# Antibody Recognition of a HEPN Domain Surface: A Case Study in Side-Chain Chemistry

The target is a HEPN domain-containing protein from Paracoccaceae.

Target sequence: MSADEESAIKRLRASRTRYRQNLEIDARKSGVAWLMAYATYEQVMFLLSMRSGDHGGDVMQLDNAASLFGEIDRQIPRVSEIASWSRDEVWLETFINGALDRWKEISAKIESD

Starting antibody Fv, with each chain numbered sequentially from its first residue: VH: EVQLVESGGGLIQPGGSLRLSCVVSGFTVSGKAMSWIRQAPGKGLEWVSVISSSGETEYADSVKGRFTISRDSSQNTLYLQMNSLRAEDTAVYYCARNFLSFNAWGQGTLVTVSS VL: DIQMTQSPSPLSASVGDRVTITCQASQDISFSLNWYQQKPGKAPKLLIHDADSLKAGVPSRFSGSGSGTDFTFTISSLQPEDIATYYCQQKYLLPYTFGGGTKVEIK

This is the structural model for those sequences.
């Protein structure tokens, strides 16, 4: 591999890293937007149960989640347009964390009031 | 019961290569996000790499270009190929299930990189 | 990268003491912070997820609080079996990063 080829590969890797980080930020923001505009209480409770540490990589929790994420894709068309990889667990966990962190902020404010 | 069992660690000289294996039971690795996390003796935890459910990979800057994460669905096994090893790669290497937290870990395999 | 700064390290306390460990993130990570316990020779074990949520089966003497950049982990009454190293970990953005750890010892 020539020095010019190595330099080009390094630039491509750096560009992919920046792109990936931007997608993660977008995933989090999409989760917040979904919570504020579309989420039902049942959907929020389901996502909270999924954040439990008890499933230890439990396949059943992920299978149930696939149905919910299909519904979320229908509710937020921009999410489905972003994401040939919207079914990717790394993107999805960031989406979930965005939504549920916002839920926690709202819930804590209500309890303090 | 979920179990993750790492193997393939050992003593190796700087510049050498090793491949770590993580055999999984209790769930299938196909379509699951999985990570490697390491811990130098007497030091803290460092995330090393993830393979996502779709097969996309990410690496810590300290190992990028030298390490490769992969999986073999037929053997239900996660791999970490480590090339151009350095003394600072000396650590116990854990594999872990990577979804919403690191909620299932193996017991680790020791890699020692020393002259 | 998001840096996680953990203190104190190490920490010595007596059985029955209230133990407090802090973790500071280099940027706002909302509630995306986990706490792990690691005993010598063992893999880490998740105790608290999302800043303040106790994993099922974890004793109630363990708790977490905080959001944004400042987080606290507390053992209300230290027991001999709590001798371990405790780590915070952010799950806000890749690369996921851990605090440096706090080794808790009985004095």
């Amino acid at each position: 591999m020539s020095a010019d080829e190595e330099s080009a590969i390094k630039r491509l890797r750096a560009s992919r890293t920046r792109y990936r980080q931007n997608l993660e930020i977008d995933a989090r923001k999409s989760g917040v937007a979904w919570l504020m505009a579309y989420a039902t209480y049942e959907q929020v409770m389901f996502l909270l149960s999924m954040r439990s540490g008890d499933h230890g990589g439990d396949v059943m929790q992920l299978d149930n989640a696939a149905s919910l994420f299909g519904e979320i894709d229908r509710q937020i068309p921009r999410v489905s347009e972003i994401a040939s990889w919207s079914r990717d667990e790394v993107w999805l966990e960031t989406f979930i964390n965005g939504a549920l962190d916002r839920w926690k902020e709202i819930s804590a404010k209500i309890e303090s009031d | 019961e979920v179990q993750l069992v790492e193997s393939g660690g050992g003593l190796i000289q700087p510049g050498g290569s090793l491949r770590l294996s993580c055999v999984v039971s209790g769930f299938t690795v196909s379509g699951k996000a999985m990570s490697w996390i390491r811990q130098a003796p007497g030091k803290g935890l460092e995330w090393v790499s993830v393979i996502s459910s779709s097969g996309e990979t990410e690496y810590a800057d300290s190992v990028k270009g030298r390490f490769t994460i992969s999986r073999d669905s037929s053997q239900n096994t996660l791999y970490l190929q480590m090339n151009s090893l350095r003394a600072e790669d000396t650590a116990v290497y854990y594999c872990a299930r990577n979804f919403l937290s690191f909620n299932a870990w193996g017991q680790g395999t020791l890699v020692t990189v020393s002259s | 990268d998001i840096q996680m700064t953990q203190s104190p390290s190490p920490l010595s306390a007596s059985v029955g003491d209230r133990v407090t460990i802090t973790c500071q993130a280099s940027q706002d990570i909302s509630f995306s912070l986990n706490w792990y316990q690691q005993k010598p020779g063992k893999a880490p074990k998740l105790l608290i997820h999302d800043a303040d949520s106790l994993k099922a089966g974890v004793p109630s003497r363990f708790s977490g609080s905080g959001s944004g950049t400042d987080f606290t982990f507390t053992i209300s009454s230290l027991q001999p079996e709590d001798i371990a190293t405790y780590y915070c970990q952010q799950k806000y953005l890749l690369p996921y990063t851990f605090g440096g750890g706090t080794k808790v010892e009985i004095k």

Every structure and every verdict on binding here is computed by structure prediction; none is a laboratory measurement.

## CDR-H1 and Its Surroundings

The first candidate joins two swaps, heavy K32->P in CDR-H1 and light S32->N in CDR-L1. A quick pass on the pair: it seems to hurt predicted binding. In the parent sequence, heavy K32 only grazes target V59 and E89, while light S32 hydrogen-bonds to target R28 and D101. The candidate yields no dependable modelled pose, so its new contacts cannot be read, nor the blame divided.

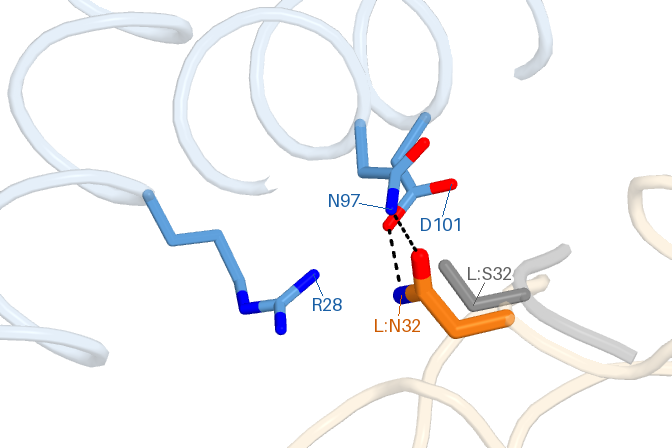
Light S32->N beside target R28, N97 and D101, with the old side chain in gray, the new one in orange and the target's residues in blue. Dashes in these pictures mark polar contacts in a single prediction; the description keeps to bonds found in a majority of the models.

The next candidate pairs heavy S30->N with heavy K32->P, both in CDR-H1. Its engagement with the target likely fades, by prediction. Heavy S30 has no lasting contact with the target in the parent sequence, and K32 has only its light touch on V59 and E89. The new placement is again too uncertain to interpret, and the pair does not show what asparagine does alone.

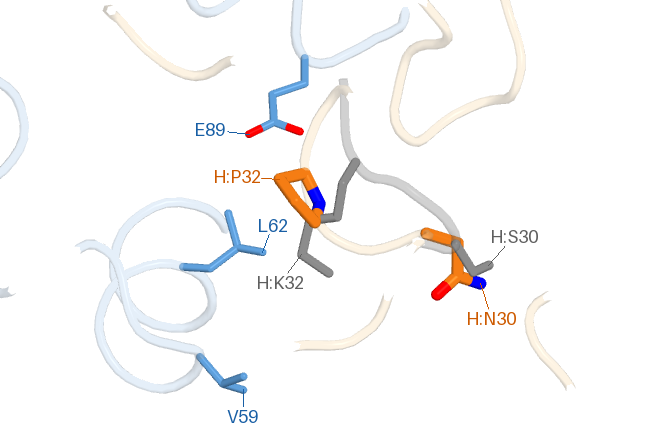
Heavy K32->P and heavy S30->N, drawn with target V59, L62 and E89.

Heavy K32->P returns, now with heavy S54->N in CDR-H2. Taken as a pair, the swaps appear to disfavor predicted binding. In the parent sequence, S54 hydrogen-bonds to target D88 through both its backbone and its side chain. Asparagine is also polar and uncharged, but without a trustworthy pose there is no telling whether it keeps those bonds.

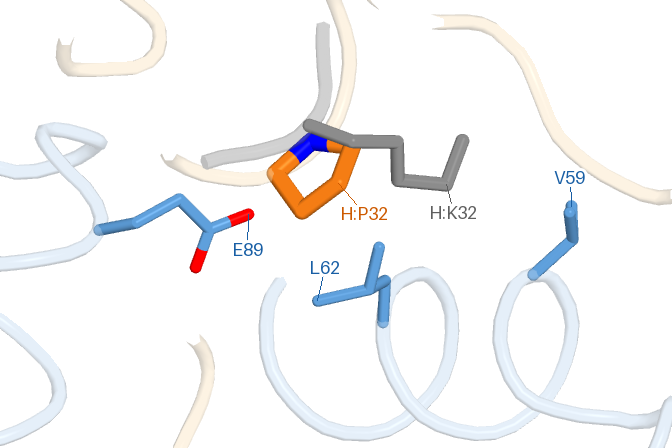
Heavy K32->P from the double swap with S54->N, drawn with target V59, L62 and E89.

The following candidate carries heavy K32->P alone. Grafting it onto the parent sequence is predicted to loosen the grip on the target. This isolates the proline: it is unfavorable without any partner. K32's contacts are slight, but the swap removes a positive charge near acidic E89, which may be part of the cost. The modelled pose is too unsure to say more.

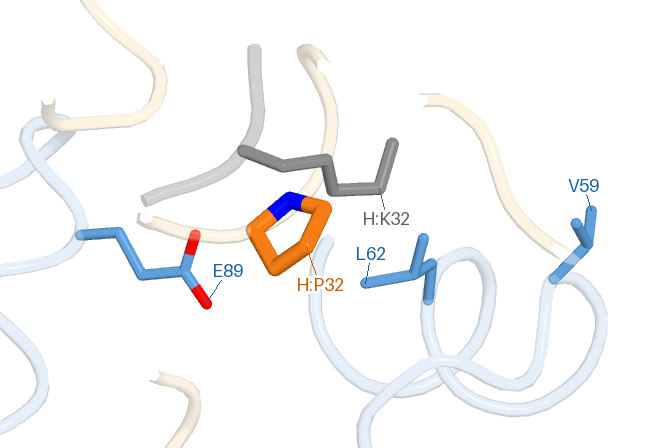
Heavy K32->P as a single swap, drawn with target V59, L62 and E89.

## The Acidic Ridge: D88, E89 and E93

Here heavy S52->D in CDR-H2 is combined with light Y92->L in CDR-L3. Judged against the parent sequence, the candidate's predicted hold on the target is looser. Heavy S52 hydrogen-bonds to target D88, and light Y92 lies against target R28. Aspartate would bring a negative charge towards D88, a plausible source of repulsion. Leucine gives up an aromatic ring beside R28, but the two effects cannot be separated, and no reliable pose emerges.

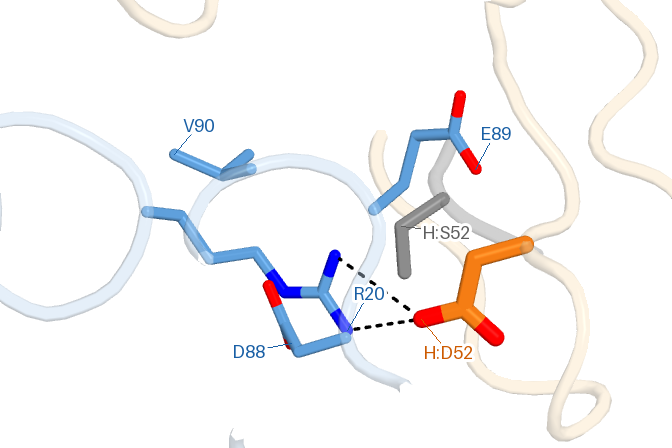
Heavy S52->D, drawn with target R20, D88, E89 and V90.

Heavy R97->T in CDR-H3 comes next, with light K91->R in CDR-L3. A quick look at this pair suggests that it hurts predicted binding. In the parent sequence, heavy R97 forms a salt bridge with target E89 and light K91 forms one with target E93. Arginine preserves the charge at light 91, whereas threonine has none to offer E89, which may contribute to the loss. The pose is not settled enough to test this.

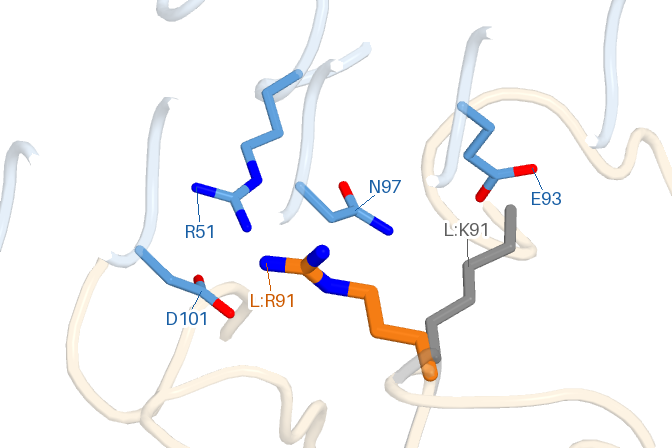
Light K91->R, drawn with target R51, E93, N97 and D101.

## The End of CDR-H3 and the Light-Chain Flank

Heavy F102->K changes a residue near the end of CDR-H3. The candidate's engagement with the target likely intensifies, and by a large predicted margin. Neither phenylalanine nor lysine makes a lasting contact here. Elsewhere, heavy S54 now packs against target D88, heavy S101 hydrogen-bonds to the backbone of R51, and the backbone of light Y92 bonds to R28. Heavy F99 leaves M50, and light Y96 loses its hydrogen bond to E93. These shifts do not clearly explain so large a gain. K102 is carried forward in the new parent sequence.

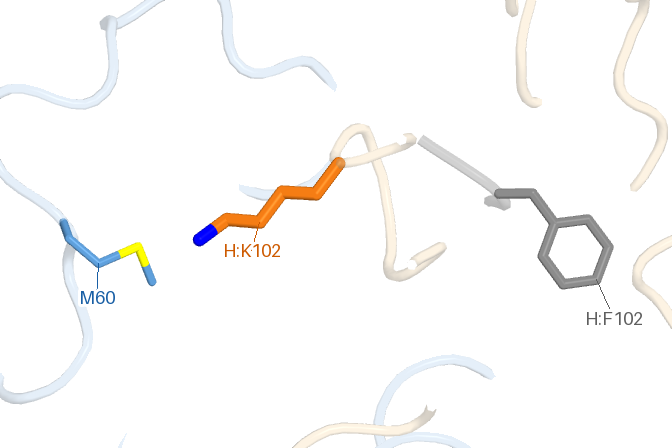
Heavy F102->K near target M60, with the old binder laid onto the new pose.

Heavy T57->N in CDR-H2 is now joined to light H49->E in the light-chain framework. Taken together, they appear to disfavor predicted binding. T57's faint touch on target R20 disappears. Light E49 still packs on target R51, but its negative charge also sits near E93, a likely penalty. Light S30 and S32 gain contacts with D101, while heavy S53 loses its contacts with E89 and heavy L100 its packing on E93.

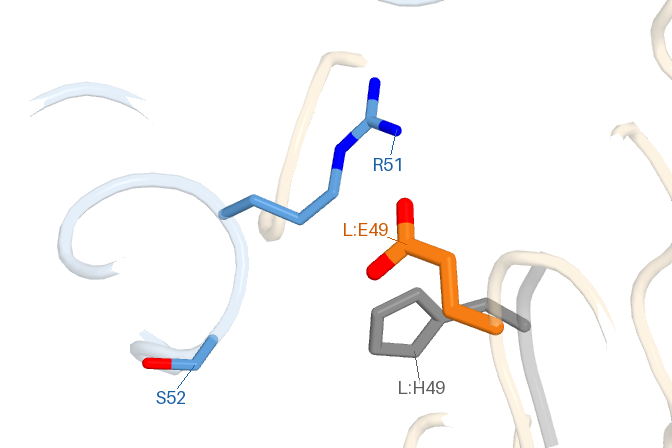
Light H49->E, drawn with target R51 and S52.

The next candidate returns heavy K102 to the starting phenylalanine, K102->F, and adds light L93->S in CDR-L3. Grafting both onto the parent sequence is predicted to loosen its grip greatly. Position 102 again has no lasting contact. Light L93 packs on target Q21 and E24, and serine makes no lasting contact there, plausibly because it is smaller and less greasy. The whole pose also shifts, so the cost cannot be assigned to either swap.

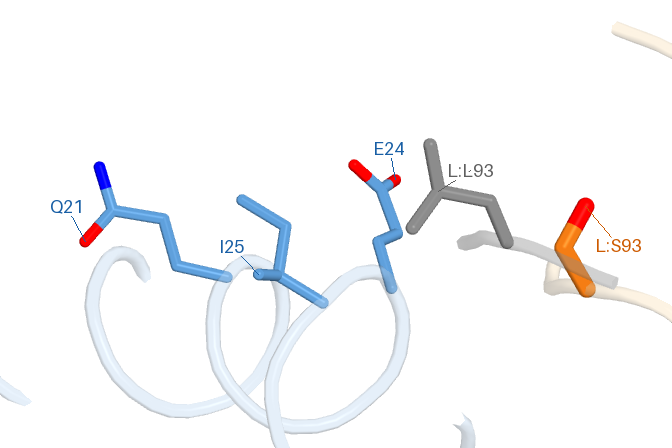
Light L93->S, drawn with target Q21, E24 and I25.

## The Center of the Interface and Its Polar Rim

Heavy L100->D in CDR-H3 accompanies light F31->L in CDR-L1. Judged against the parent sequence, the candidate's predicted hold is far looser. Heavy L100 packs on target M50, R51, E93 and I96, and its backbone bonds to E93. Light F31 packs on D101, K104 and E105. Putting a negative charge in L100's greasy setting, beside E93, is probably unfavorable, though the altered pose is unreliable and the leucine swap is not tested separately.

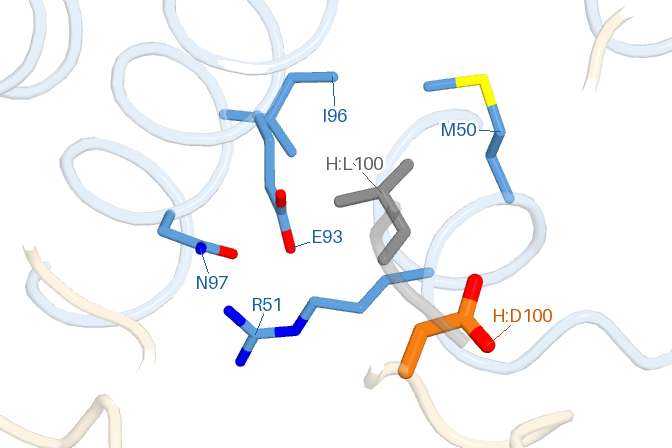
Heavy L100->D, drawn with target M50, R51, E93, I96 and N97.

Light S32->N reappears, this time alone. A quick pass finds it roughly neutral for predicted binding. Serine makes only passing contact with target R28, N97 and D101 in this parent sequence. Asparagine hydrogen-bonds to R28 and D101 and packs on N97, yet these added contacts bring no clear gain. The parent sequence keeps serine.

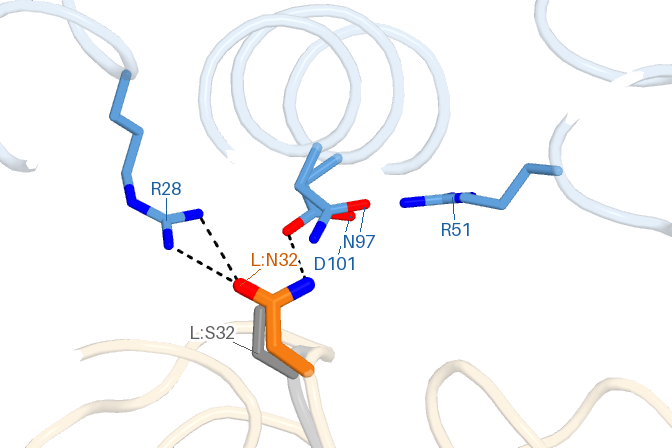
Light S32->N as a single swap, drawn with target R28, R51, N97 and D101.

Next come heavy K102->S and light H49->D. This candidate's engagement with the target likely fades, by a large predicted margin. Heavy S102 lightly meets target G56 and G57, while light D49 keeps only a weak touch on R51 where histidine packs. That thinner contact may matter. Heavy F99 also loses its packing on L92, but the pair leaves each swap's share unknown.

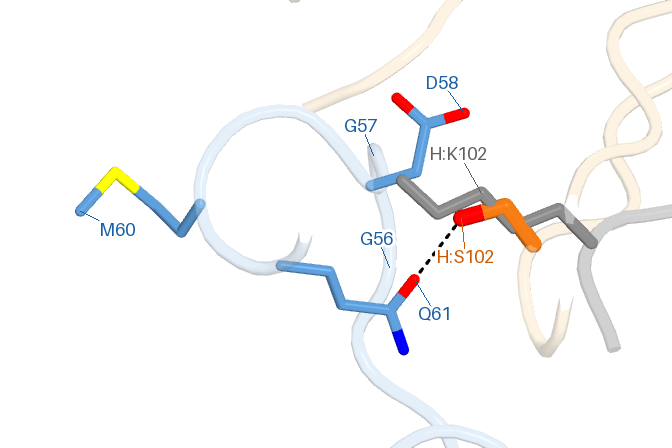
Heavy K102->S, drawn with target G56, G57, D58, M60 and Q61.

Heavy S54->N is now tried by itself. Taken on its own, it appears to be binding-neutral in the predictions. Asparagine still packs on target D88 but loses serine's hydrogen bond to it. Heavy S101 gains a bond to the backbone of S52, while heavy S53 stops packing on E89. These modest exchanges may offset one another. Serine stays in the parent sequence.

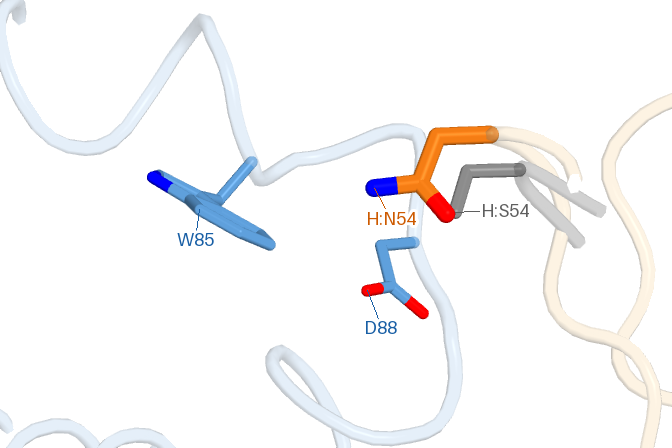
Heavy S54->N as a single swap, drawn with target W85 and D88.

## CDR-H2 Against R20, V90 and W91

Heavy E56->W in CDR-H2 is paired with heavy R97->K in CDR-H3. Grafting the two onto the parent sequence is predicted to improve its grip on the target. E56 has a salt bridge with target R20; tryptophan replaces it with packing on R20, V90 and W91 and a hydrogen bond to D88. Lysine at 97 preserves the salt bridge with E89. The broad aromatic surface of W56 is a likely contributor, though neither swap is tested alone. Both W56 and K97 are carried forward.

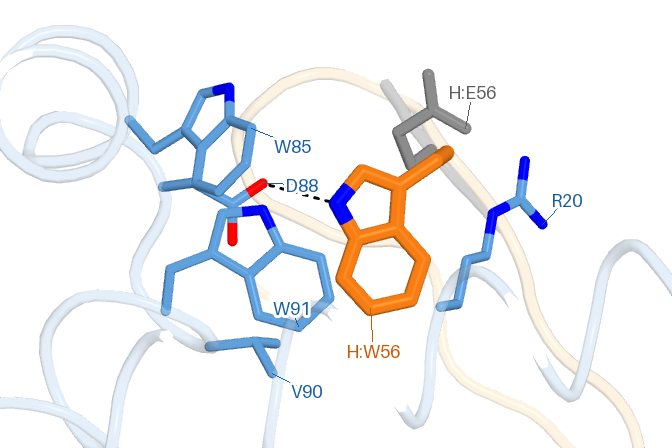
Heavy E56->W, drawn with target R20, W85, D88, V90 and W91.

Light F31->Y and light L93->K form the next candidate. Judged against the parent sequence, its predicted hold on the target is looser. Tyrosine keeps the packing on target D101 and K104. Lysine, however, only brushes E24, where leucine packs on Q21, E24 and I25; lost greasy contact is a plausible cost, despite lysine's opposite charge to E24. Heavy E58 also stops packing on R20.

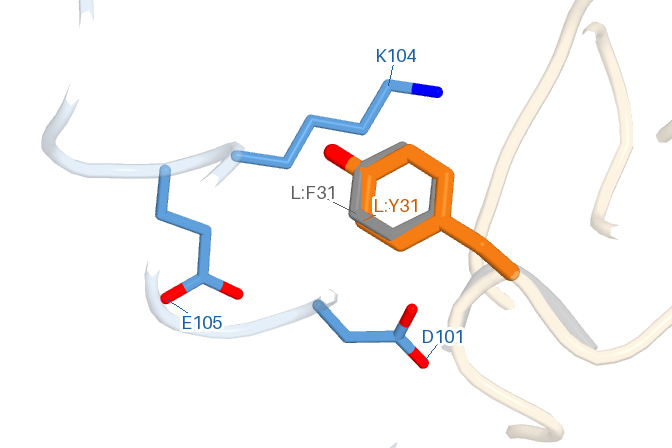
Light F31->Y, drawn with target D101, K104 and E105.

## The Core of CDR-H3

Heavy F99->N is combined with light K91->Y. A quick pass on the pair: it seems to hurt predicted binding severely. Heavy N99 gains a hydrogen bond to target E89 and a backbone bond to E93, but gives up phenylalanine's packing on L92. Light Y91 packs on N97 and loses lysine's salt bridge with E93. Lost greasy contact and lost charge are both plausible causes, and the pair cannot rank them.

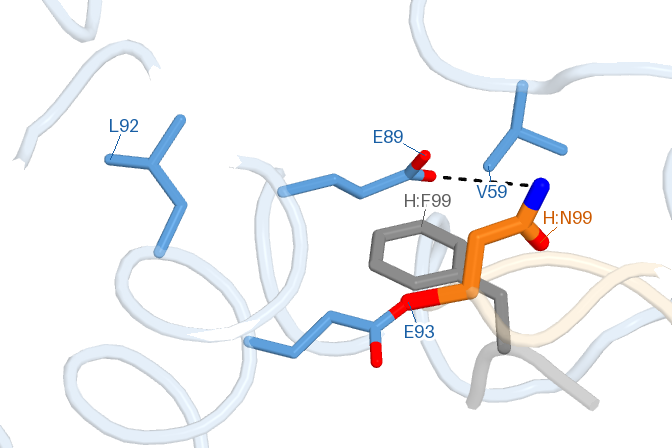
Heavy F99->N, drawn with target V59, E89, L92 and E93.

Heavy S101->T is matched with light L93->N. The candidate's engagement with the target likely fades, again by a large predicted margin. Heavy S101 bonds to the backbones of target R51, S52 and G53; threonine keeps only the one to R51, perhaps because its added bulk fits poorly. Light N93 barely reaches E24 and R28. Heavy W56 also loses its packing on W91, so the damage is not confined to the swapped positions.

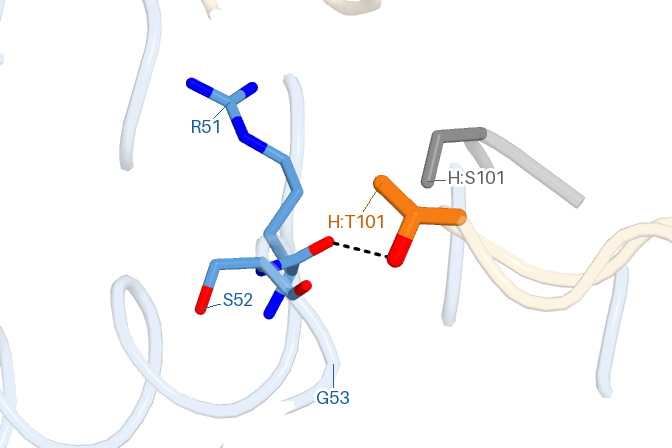
Heavy S101->T, drawn with target R51, S52 and G53.

Heavy L100->F enlarges a greasy side chain at the center. Taken on its own, it appears to be binding-neutral in the predictions. Phenylalanine keeps the packing on target R51, E93 and I96, along with the backbone bond to E93, but loses M50. Both residues are greasy, which may be why the exchange costs little. The parent sequence retains leucine.

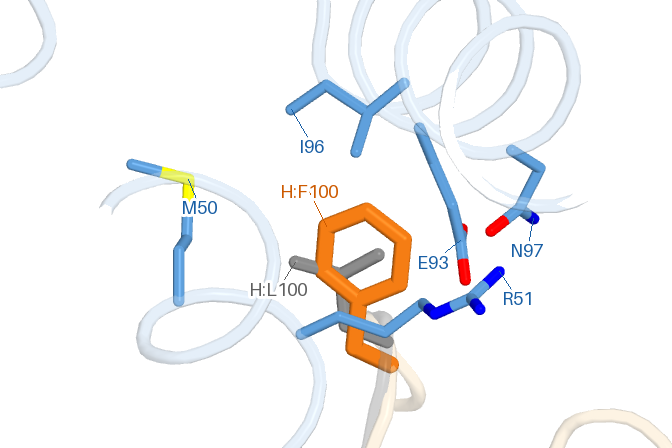
Heavy L100->F, drawn with target M50, R51, E93, I96 and N97.

The best design overall is therefore the starting Fv with heavy F102->K, E56->W and R97->K, predicted to bind far better than the start.

Final sequence: VH: EVQLVESGGGLIQPGGSLRLSCVVSGFTVSGKAMSWIRQAPGKGLEWVSVISSSGWTEYADSVKGRFTISRDSSQNTLYLQMNSLRAEDTAVYYCAKNFLSKNAWGQGTLVTVSS VL: DIQMTQSPSPLSASVGDRVTITCQASQDISFSLNWYQQKPGKAPKLLIHDADSLKAGVPSRFSGSGSGTDFTFTISSLQPEDIATYYCQQKYLLPYTFGGGTKVEIK

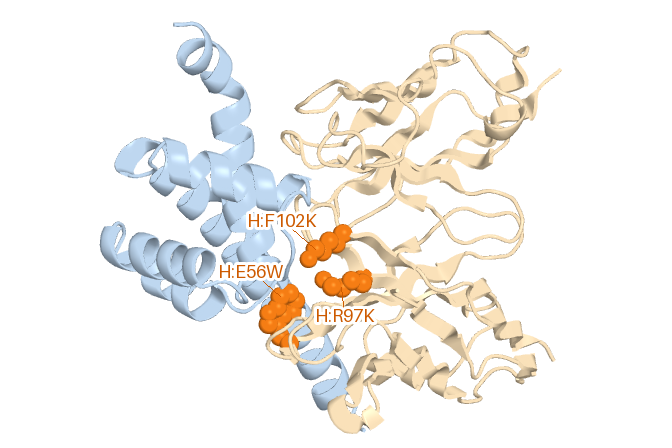
The whole final complex, with the target in pale blue, the binder in pale orange and the side chains that differ from the start as orange spheres.

## What This Target Wants from a Binder

The predictions favor a binder that answers the target's charges while covering its greasy patches. Along D88, E89 and E93, they favor small polar residues at heavy 52 to 54 and positive charge at heavy 97 and light 91. Heavy 54 tolerates asparagine when tested alone, while aspartate at heavy 52 is suspect, though tested only with a partner.

Heavy 100 wants a greasy side chain: leucine and phenylalanine perform alike, and aspartate appears only in a much weaker pair. Heavy F99 and light L93 also seem to serve best as greasy contacts, though their replacements were always paired. Heavy S101 suits its close polar contacts with the R51 to G53 loop. Heavy W56 offers broad aromatic cover over R20, V90 and W91, with credit shared with K97.

Lysine at heavy 102 is strongly favored over phenylalanine, for reasons the contacts do not reveal. The clearest thing to avoid is proline at heavy 32, which is unfavorable even alone. Acidic residues at light 49, near E93, also look unwise, but that lesson rests on paired swaps.